The target is the Activator of Hsp90 ATPase homologue 1/2-like C-terminal domain-containing protein from Phenylobacterium.

Target sequence: MDSDDIETVIEIAASPEAVWRVMTDTALVWRWMGGFGFRPRVGHTFVMQPSRRRREAGDLTDAIPCRLEVLDPRRRLRFSWTYPGRPPTDVAIALTPIPGGVHVRLTHSGWDAFEAELEPAEVELAMLAIGEAWANEALPALKTLAEG

Starting minibinder sequence: RKFRISSMSKPRSRRILSRAIARLKRHDDLDEEAREFIRRVADAADRELIDSDDIIELLDIMLKRRR

This is the structural model for those sequences.
């Protein structure tokens, strides 16, 4: 089955308001997803540094341009993620209240356009690496910050 | 300090990485610094010593090049 999207979920034991506050707090976004210069305002541009070493050093070399496209407080946000010279991708994060907390769904889409430019193995590596970072680094960090 | 990325220890993930590395090695428009880095990552992958930042840098090399 070809999947054109990265999708990952996590459940966070905190209110939607608490999760949203951490998700969009300028002082915290660099810690969980590597977002620098983030402001919760539609149309605002920021950069994402996926390298942990560079993120910790505040080094924005090769950081990825992003633009906030949708901001629906306590429910969802969406931003573009566009490697320079490559087709744009989109990251969407949706919050759904559940008993005892919030279900968080992250979708990173737009990878099918890369098939015109990269070999199948290269697209697979990109999606594996990015999906791993979302599922095993960013969302767990968000959970830790929100529950703390 | 080096540590293993847990998802890269899985057979499918290793196959994906190995195929992507093999593809990148066949490109003749990479500079020597990028070629040396790819060789180091391939060697580290054979020893299961891949750092997550090594994968991010490999991805950056892959995405910077022209078709």
């Amino acid at each position: 089955m070809d999947s054109d999207d990265i999708e990952t979920v996590i459940e966070i034991a905190a209110s939607p308001e608490a999760v949203w506050r951490v998700m969009t707090d300028t002082a915290l976004v660099w810690r969980w997803m590597g977002g620098f210069g983030f402001r919760p305002r539609v149309g605002h541009t920021f950069v994402m540094q996926p390298s942990r070493r560079r993120r910790e050093a505040g080094d924005l070399t090769d950081a990825i341009p992003c633009r906030l496209e949708v901001l629906d407080p306590r429910r969802r946000l969406r931003f573009s993620w566009t490697y320079p010279g490559r087709p744009p991708t989109d990251v969407a994060i949706a919050l759904t209240p559940i008993p005892g907390g919030v279900h968080v769904r992250l979708t990173h889409s737009g990878w099918d356009a890369f098939e015109a430019e990269l070999e199948p193995a290269e697209v697979e590596l990109a999606m594996l690496a990015i999906g791993e970072a979302w599922a095993n680094e960013a969302l767990p960090a968000l959970k830790t910050l929100a529950e703390g | 300090r080096k540590f293993r990325i847990s998802s890269m220890s899985k057979p499918r993930s290793r196959r994906i990485l190995s195929r992507a590395i093999a593809r990148l090695k066949r490109h003749d428009d990479l500079d020597e610094e990028a070629r040396e880095f790819i060789r180091r990552v391939a060697d580290a992958a054979d020893r299961e010593l891949i750092d997550s930042d090594d994968i991010i840098e490999l991805l950056d090399i892959m995405l910077k090049r022209r078709r």

All structures here are computed, and every effect on binding is a prediction that no experiment has tested.

## Round 1: Ser13 and Asp60

The binder receives tryptophan in place of Ser13, which grazes target Leu128, and tyrosine in place of Asp60, which hydrogen-bonds to target Tyr83 beside the like-charged Asp62. Predicted binding is about the same, so the starting design remains the current lead.

Trp13 engages target Leu128 and Glu132, while Tyr60 reaches target Gln49, Arg54, Asp62 and Tyr83. Packing lost elsewhere, on target Leu125 and Leu128, may offset these gains.

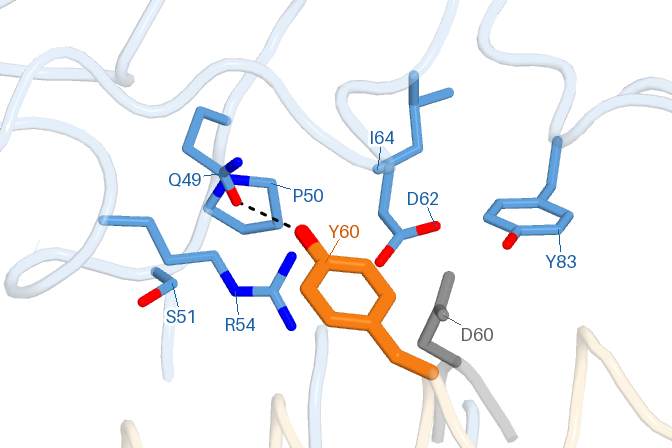
Tyrosine (orange) in place of Asp60 (gray), with target residues including Gln49, Arg54, Asp62 and Tyr83 in blue. In every panel, a dashed line is a polar contact in that particular model; the text goes by what most predictions agree on, which may be fewer bonds.

## Round 2: Leu63 and Arg67

Next come proline in place of Leu63 and lysine in place of Arg67. The leucine lies against target Tyr83 and Phe114, its backbone hydrogen-bonded to target Arg86, and the arginine touches target Glu117.

This variant is expected to be a far weaker binder and cannot be placed reliably on the target. Proline probably disrupts the binder's third helix, although the two substitutions are not tested separately.

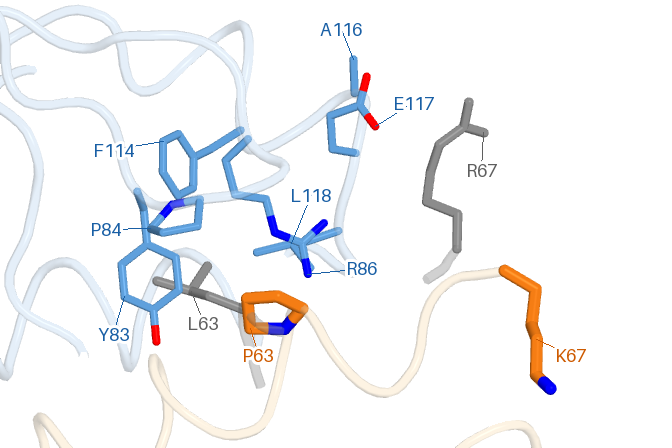
Proline in place of Leu63 and lysine in place of Arg67, with target Tyr83, Arg86, Phe114 and Glu117.

## Round 3: Ser52

Valine in place of Ser52 alters a third-helix residue that only brushes target Arg52 and Glu137. Expected affinity holds level, and serine stays. Valine nestles against target Glu132, Ala133 and Glu137, but losses elsewhere, including binder Arg65's backbone hydrogen bond to target Arg86, may cancel the benefit.

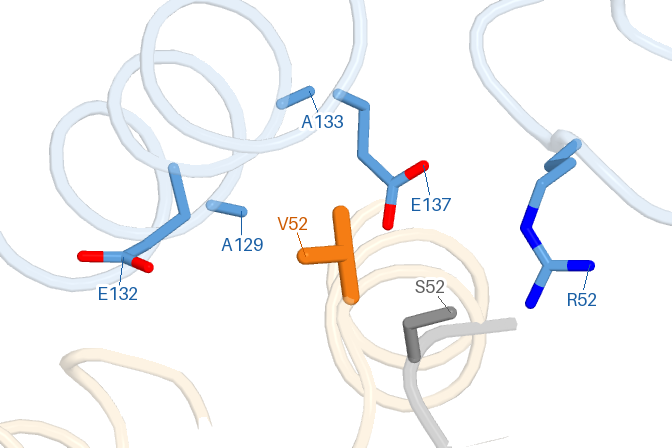
Valine in place of Ser52, with target Arg52, Glu132, Ala133 and Glu137.

## Round 4: Ile55

The same helix takes leucine in place of Ile55, which scarcely reaches target Ala129. The result is expected to be a stronger binder and becomes the current lead.

Leu55 rests on target Ala129 and Glu132, and its neighbor Ile56 now meets Ala129 too. Leucine is the same size as isoleucine but branches farther from the backbone, which likely fits this target helix better.

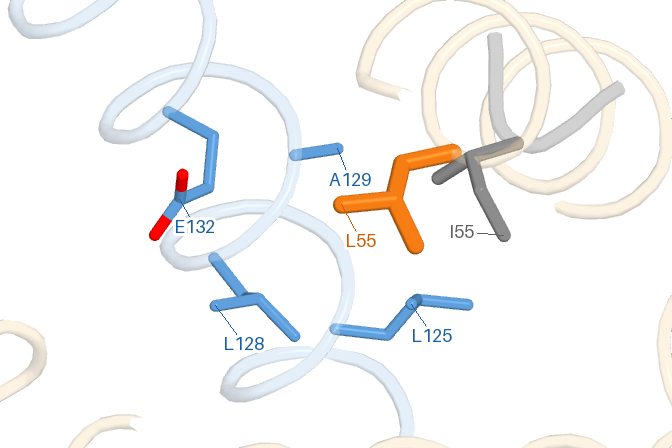
Leucine in place of Ile55, with target Leu125, Leu128, Ala129 and Glu132.

## Round 5: Arg66

Histidine in place of Arg66 changes a residue in the binder's tail that skims target Arg86. The prediction hardly moves, and the substitution is dropped. Histidine finds no lasting partner, suggesting that the arginine's contact is worth little.

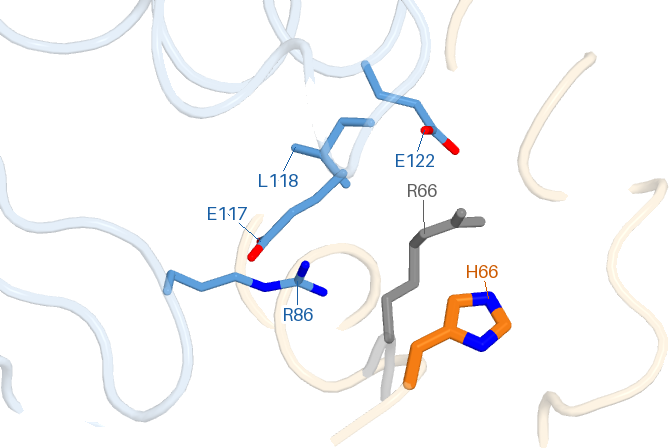
Histidine in place of Arg66, with target Arg86, Glu117, Leu118 and Glu122.

## Round 6: Asp53 and Leu63

This round pairs leucine in place of Asp53 with phenylalanine in place of Leu63. Binder Asp53 hydrogen-bonds to the backbone of target Arg52 and Arg53 and forms a salt bridge with the latter, while Leu63 touches target Tyr83 and Arg86. A far weaker binder is expected.

Phe63 adds contacts with target Phe114, Leu118 and Ala126, but Leu53 disengages and the binder shifts. Losing the aspartate's polar anchor is a plausible cause, though the bulkier ring could contribute.

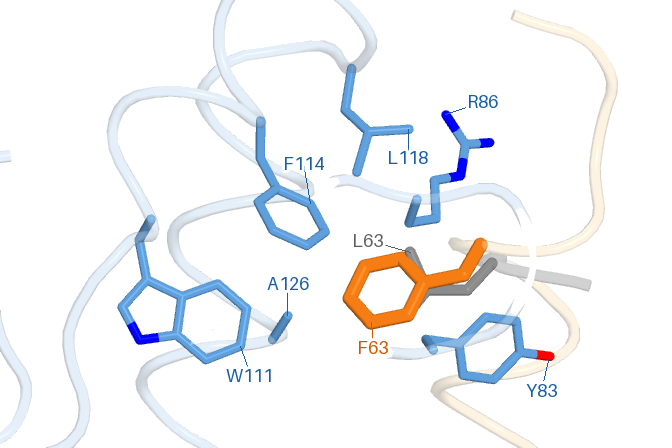
Phenylalanine in place of Leu63, with target Tyr83, Arg86, Phe114, Leu118 and Ala126.

## Round 7: Asp54 and Leu55

Tryptophan in place of Asp54 accompanies glutamate in place of Leu55. The aspartate grazes target Arg53, and the leucine covers target Ala129 and Glu132. The design is expected to be a much weaker binder than the current lead.

Trp54 makes no stable contact, and Glu55 hardly reaches the leucine's partners. A negative charge beside target Glu132 is probably unfavorable, but the tryptophan may share the blame.

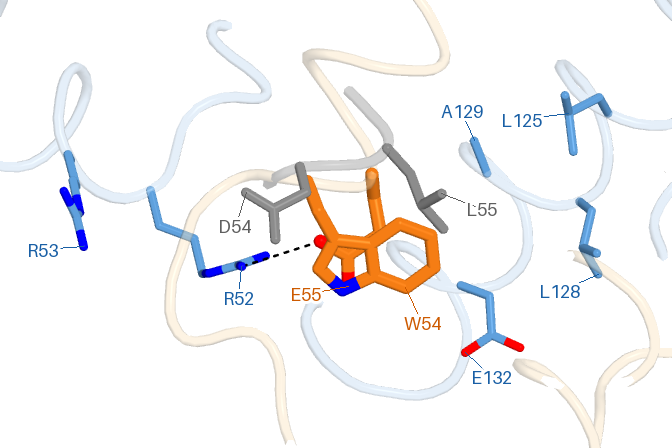
Tryptophan in place of Asp54 and glutamate in place of Leu55, with target Arg53, Ala129 and Glu132.

## Round 8: Arg66

With tyrosine in place of Arg66, the tail residue lightly touching target Arg86 becomes aromatic. Modeled binding is essentially unchanged, so arginine stays. Tyrosine lies against target Leu118 and hydrogen-bonds to Glu122, but binder Leu63 lets go of target Arg86, perhaps making an even trade.

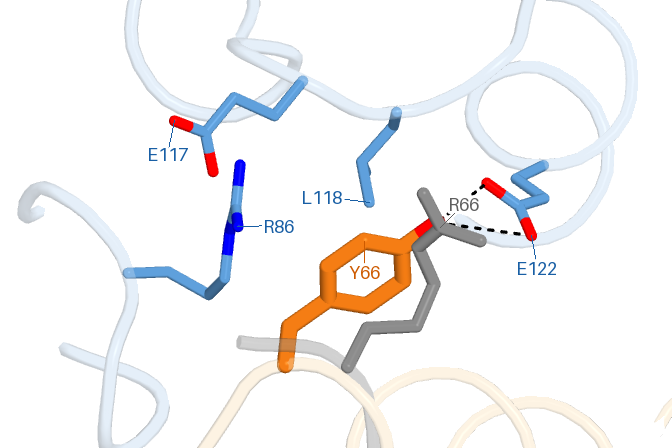
Tyrosine in place of Arg66, with target Arg86, Leu118 and Glu122.

## Round 9: Leu55

Alanine in place of Leu55 trims the side chain resting on target Ala129 and Glu132. This alone is expected to give a far weaker binder, and no dependable bound arrangement emerges. Since alanine suits helices, the likely problem is the loss of leucine's nonpolar bulk.

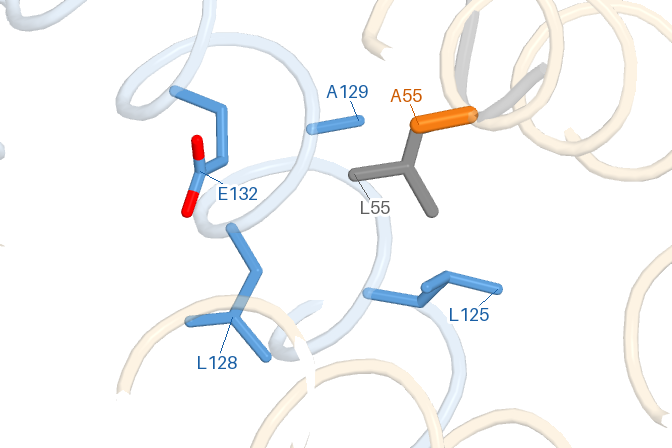
Alanine in place of Leu55, with target Leu125, Leu128, Ala129 and Glu132.

## Round 10: Phe3

The binder's N-terminal strand gets tryptophan in place of Phe3, which has no consistent target contact. Predicted affinity is similar, and phenylalanine is retained. The larger ring also stays unengaged, so it presumably has nothing to add.

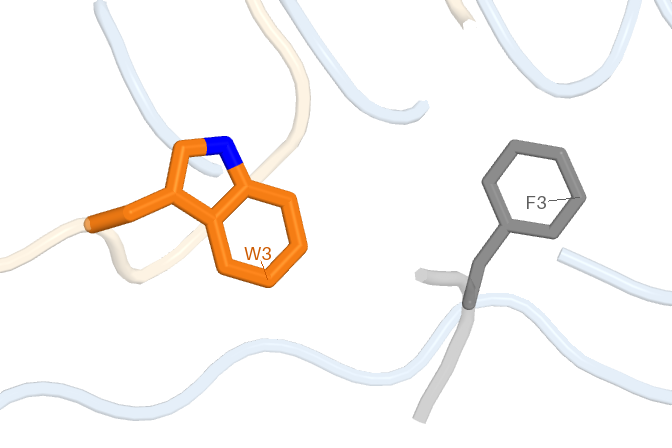
Tryptophan in place of Phe3, with the old binder overlaid on the new pose and no target residue near enough to draw.

## Round 11: Asp51

Histidine in place of Asp51 changes a binder loop residue that forms salt bridges with target Arg52 and Arg53. The variant is expected to bind about equally well and is not adopted. Histidine loses these bridges, which therefore appear dispensable, perhaps because binder Asp53 holds the same patch.

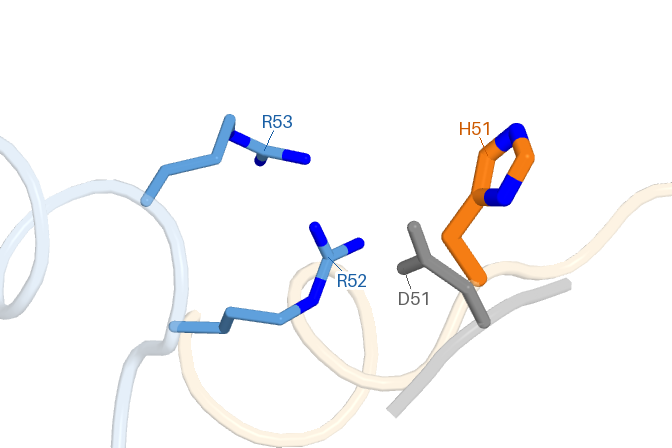
Histidine in place of Asp51, with target Arg52 and Arg53.

## Round 12: Arg67

At the binder's C-terminus, leucine goes in place of Arg67, which leans on target Glu117. No real change in binding is predicted, and the current lead stands. Leucine merely brushes target Pro84, suggesting that the Glu117 contact matters little.

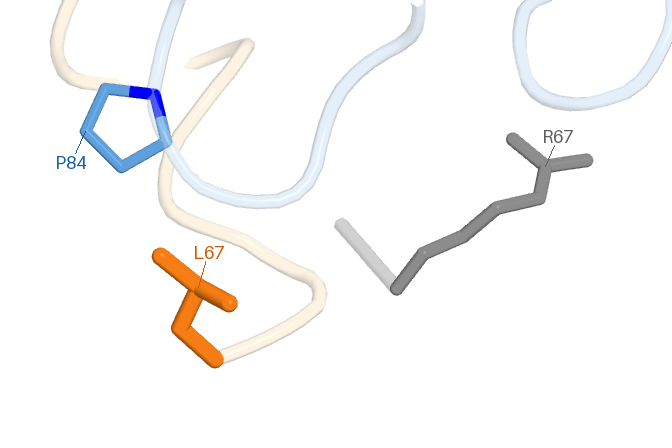
Leucine in place of Arg67, with target Pro84 and the old binder overlaid on the new pose.

## Round 13: Ser13

The first helix takes lysine in place of Ser13, which in the current lead sits against target Leu128. A stronger binder is expected, and Lys13 is carried forward with Leu55.

Lysine keeps that contact and adds a salt bridge to target Glu132. Its long stem and positive tip seem suited to this mixed surface, and the tryptophan of round 1 offers no such charge. Binder Arg1 and Phe3 also gain backbone hydrogen bonds with target strand residues Asp5 and Glu7, which may help.

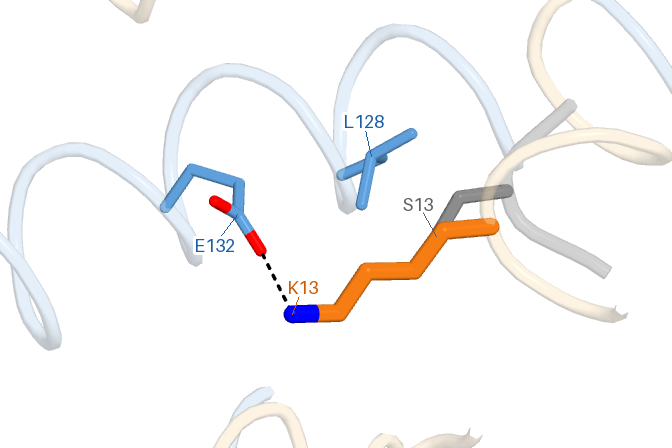
Lysine in place of Ser13, with target Leu128 and Glu132.

## Round 14: Met62

Isoleucine in place of Met62 reshapes a side chain touching target Glu122 and Ala126. Expected binding is comparable, so methionine remains. Isoleucine meets target Leu118, Glu122 and Leu125, and its backbone hydrogen-bonds to target Arg86. Either hydrophobic residue apparently serves here.

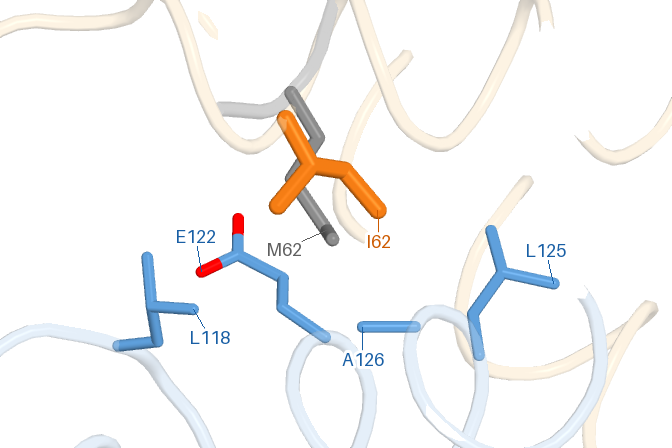
Isoleucine in place of Met62, with target Leu118, Glu122, Leu125 and Ala126.

## Round 15: Arg23 and Leu59

Alanine in place of Arg23 comes with lysine in place of Leu59. The arginine forms salt bridges with target Glu119 and Glu122, and the leucine covers target Ala126, Ala129 and Ile130. Together they leave predicted affinity about level, and the pair is set aside.

Lys59 preserves the leucine's packing and hydrogen-bonds to target Tyr83. Ala23 still touches target Glu122, while binder Arg26 takes over the bridge to Glu119, possibly compensating.

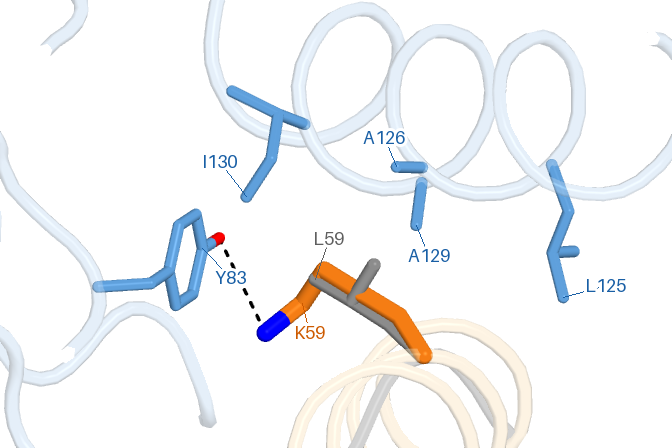
Lysine in place of Leu59, with target Tyr83, Ala126, Ala129 and Ile130.

## Round 16: Leu58

Phenylalanine in place of Leu58 puts a ring where the third helix meets target Leu125. It is expected to make a weaker binder. The ring touches the same residue, so the contacts do not explain the decline.

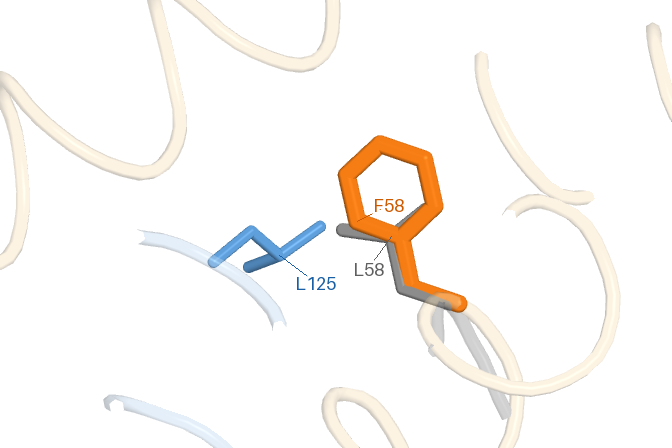
Phenylalanine in place of Leu58, with target Leu125.

## Round 17: Ala20

Leucine in place of Ala20 enlarges a first-helix residue that also rests on target Leu125. The expectation is a much weaker binder. Leucine finds no additional partner, and its bulk may crowd a space that suits alanine, though the contacts alone do not show this.

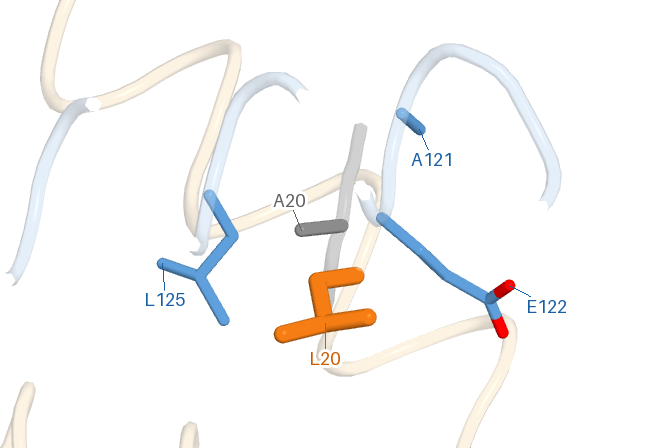
Leucine in place of Ala20, with target Ala121, Glu122 and Leu125.

## Round 18: Arg19

Aspartate in place of Arg19 reverses a charge in glancing contact with target Ala121 and Glu124. Computed binding is much the same, and arginine is kept. Asp19 only skims Ala121, while binder Arg15 pairs with target Glu124, so position 19 appears peripheral.

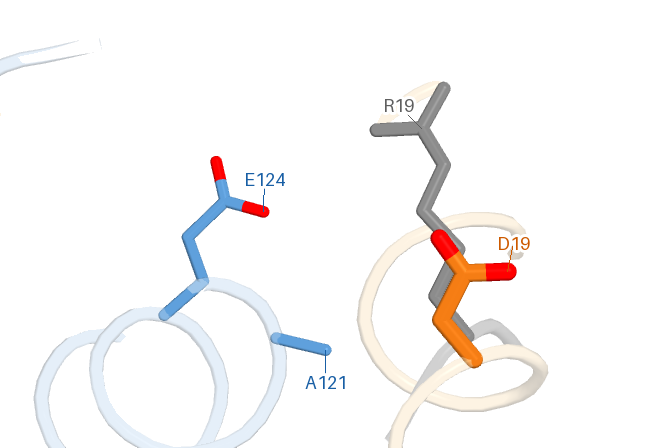
Aspartate in place of Arg19, with target Ala121 and Glu124.

## Round 19: Ser6 and Arg23

Asparagine in place of Ser6 joins alanine in place of Arg23. The loop serine grazes target Thr8, and the arginine bridges to target Glu119 and Glu122. This design is expected to be a stronger binder, and both substitutions are kept.

Asn6 hydrogen-bonds to target Thr8 and the backbone of Val9. Ala23 stays against target Glu122, and binder Arg26 again pairs with Glu119. The asparagine's bonds may secure the binder along the target strand, but neither substitution is tested alone.

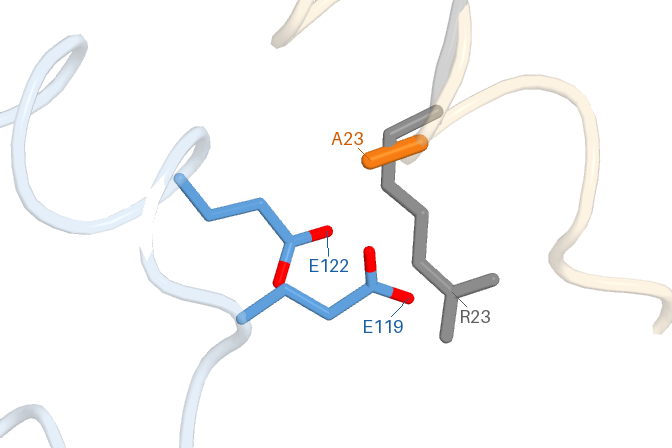
Alanine in place of Arg23, with target Glu119 and Glu122.

## What the predictions favor

The best design combines asparagine in place of Ser6, lysine in place of Ser13, alanine in place of Arg23 and leucine in place of Ile55. It is expected to be a far stronger binder than the starting design, and its interface is modeled with confidence.

Final sequence: RKFRINSMSKPRKRRILSRAIAALKRHDDLDEEAREFIRRVADAADRELIDSDDLIELLDIMLKRRR

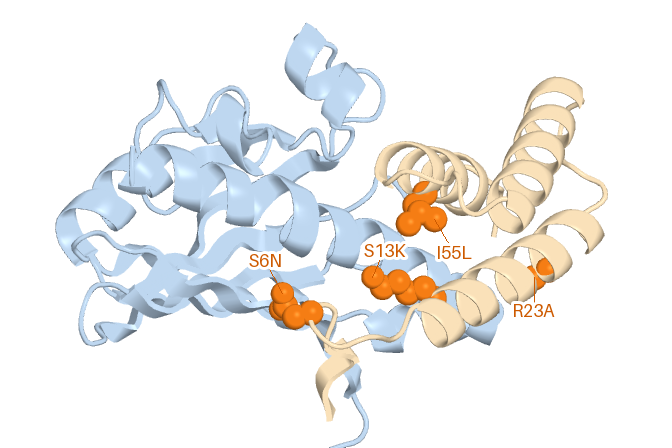
The final complex, with the target pale blue, the binder pale orange and the substituted side chains as orange spheres.

The predictions favor closely fitted nonpolar side chains along the target helix from Leu125 to Glu132. Binder Leu55 is the clearest case, outperforming both isoleucine and alanine. Facing target Leu125, binder Ala20 and Leu58 do better than the larger residues tried. Binder Ile16, Leu59, Met62 and Leu63 extend this packing surface.

Around it, the models favor complementary polar groups: a long, positive side chain at binder position 13 for target Glu132, and aspartate at 53 for target Arg52 and Arg53. In the best design, the binder's N-terminal strand also pairs with the target strand from Ser3 to Glu7, and Asn6 continues the hydrogen bonding to target Thr8 and Val9.

The predictions argue against enlarging binder positions 20 and 58 or shrinking 55. Paired substitutions also suggest avoiding proline at 63, an acid at 55 and a nonpolar residue at 53. Those tried at binder positions 19, 51, 52, 66 and 67 bring little expected benefit, even when they add contacts.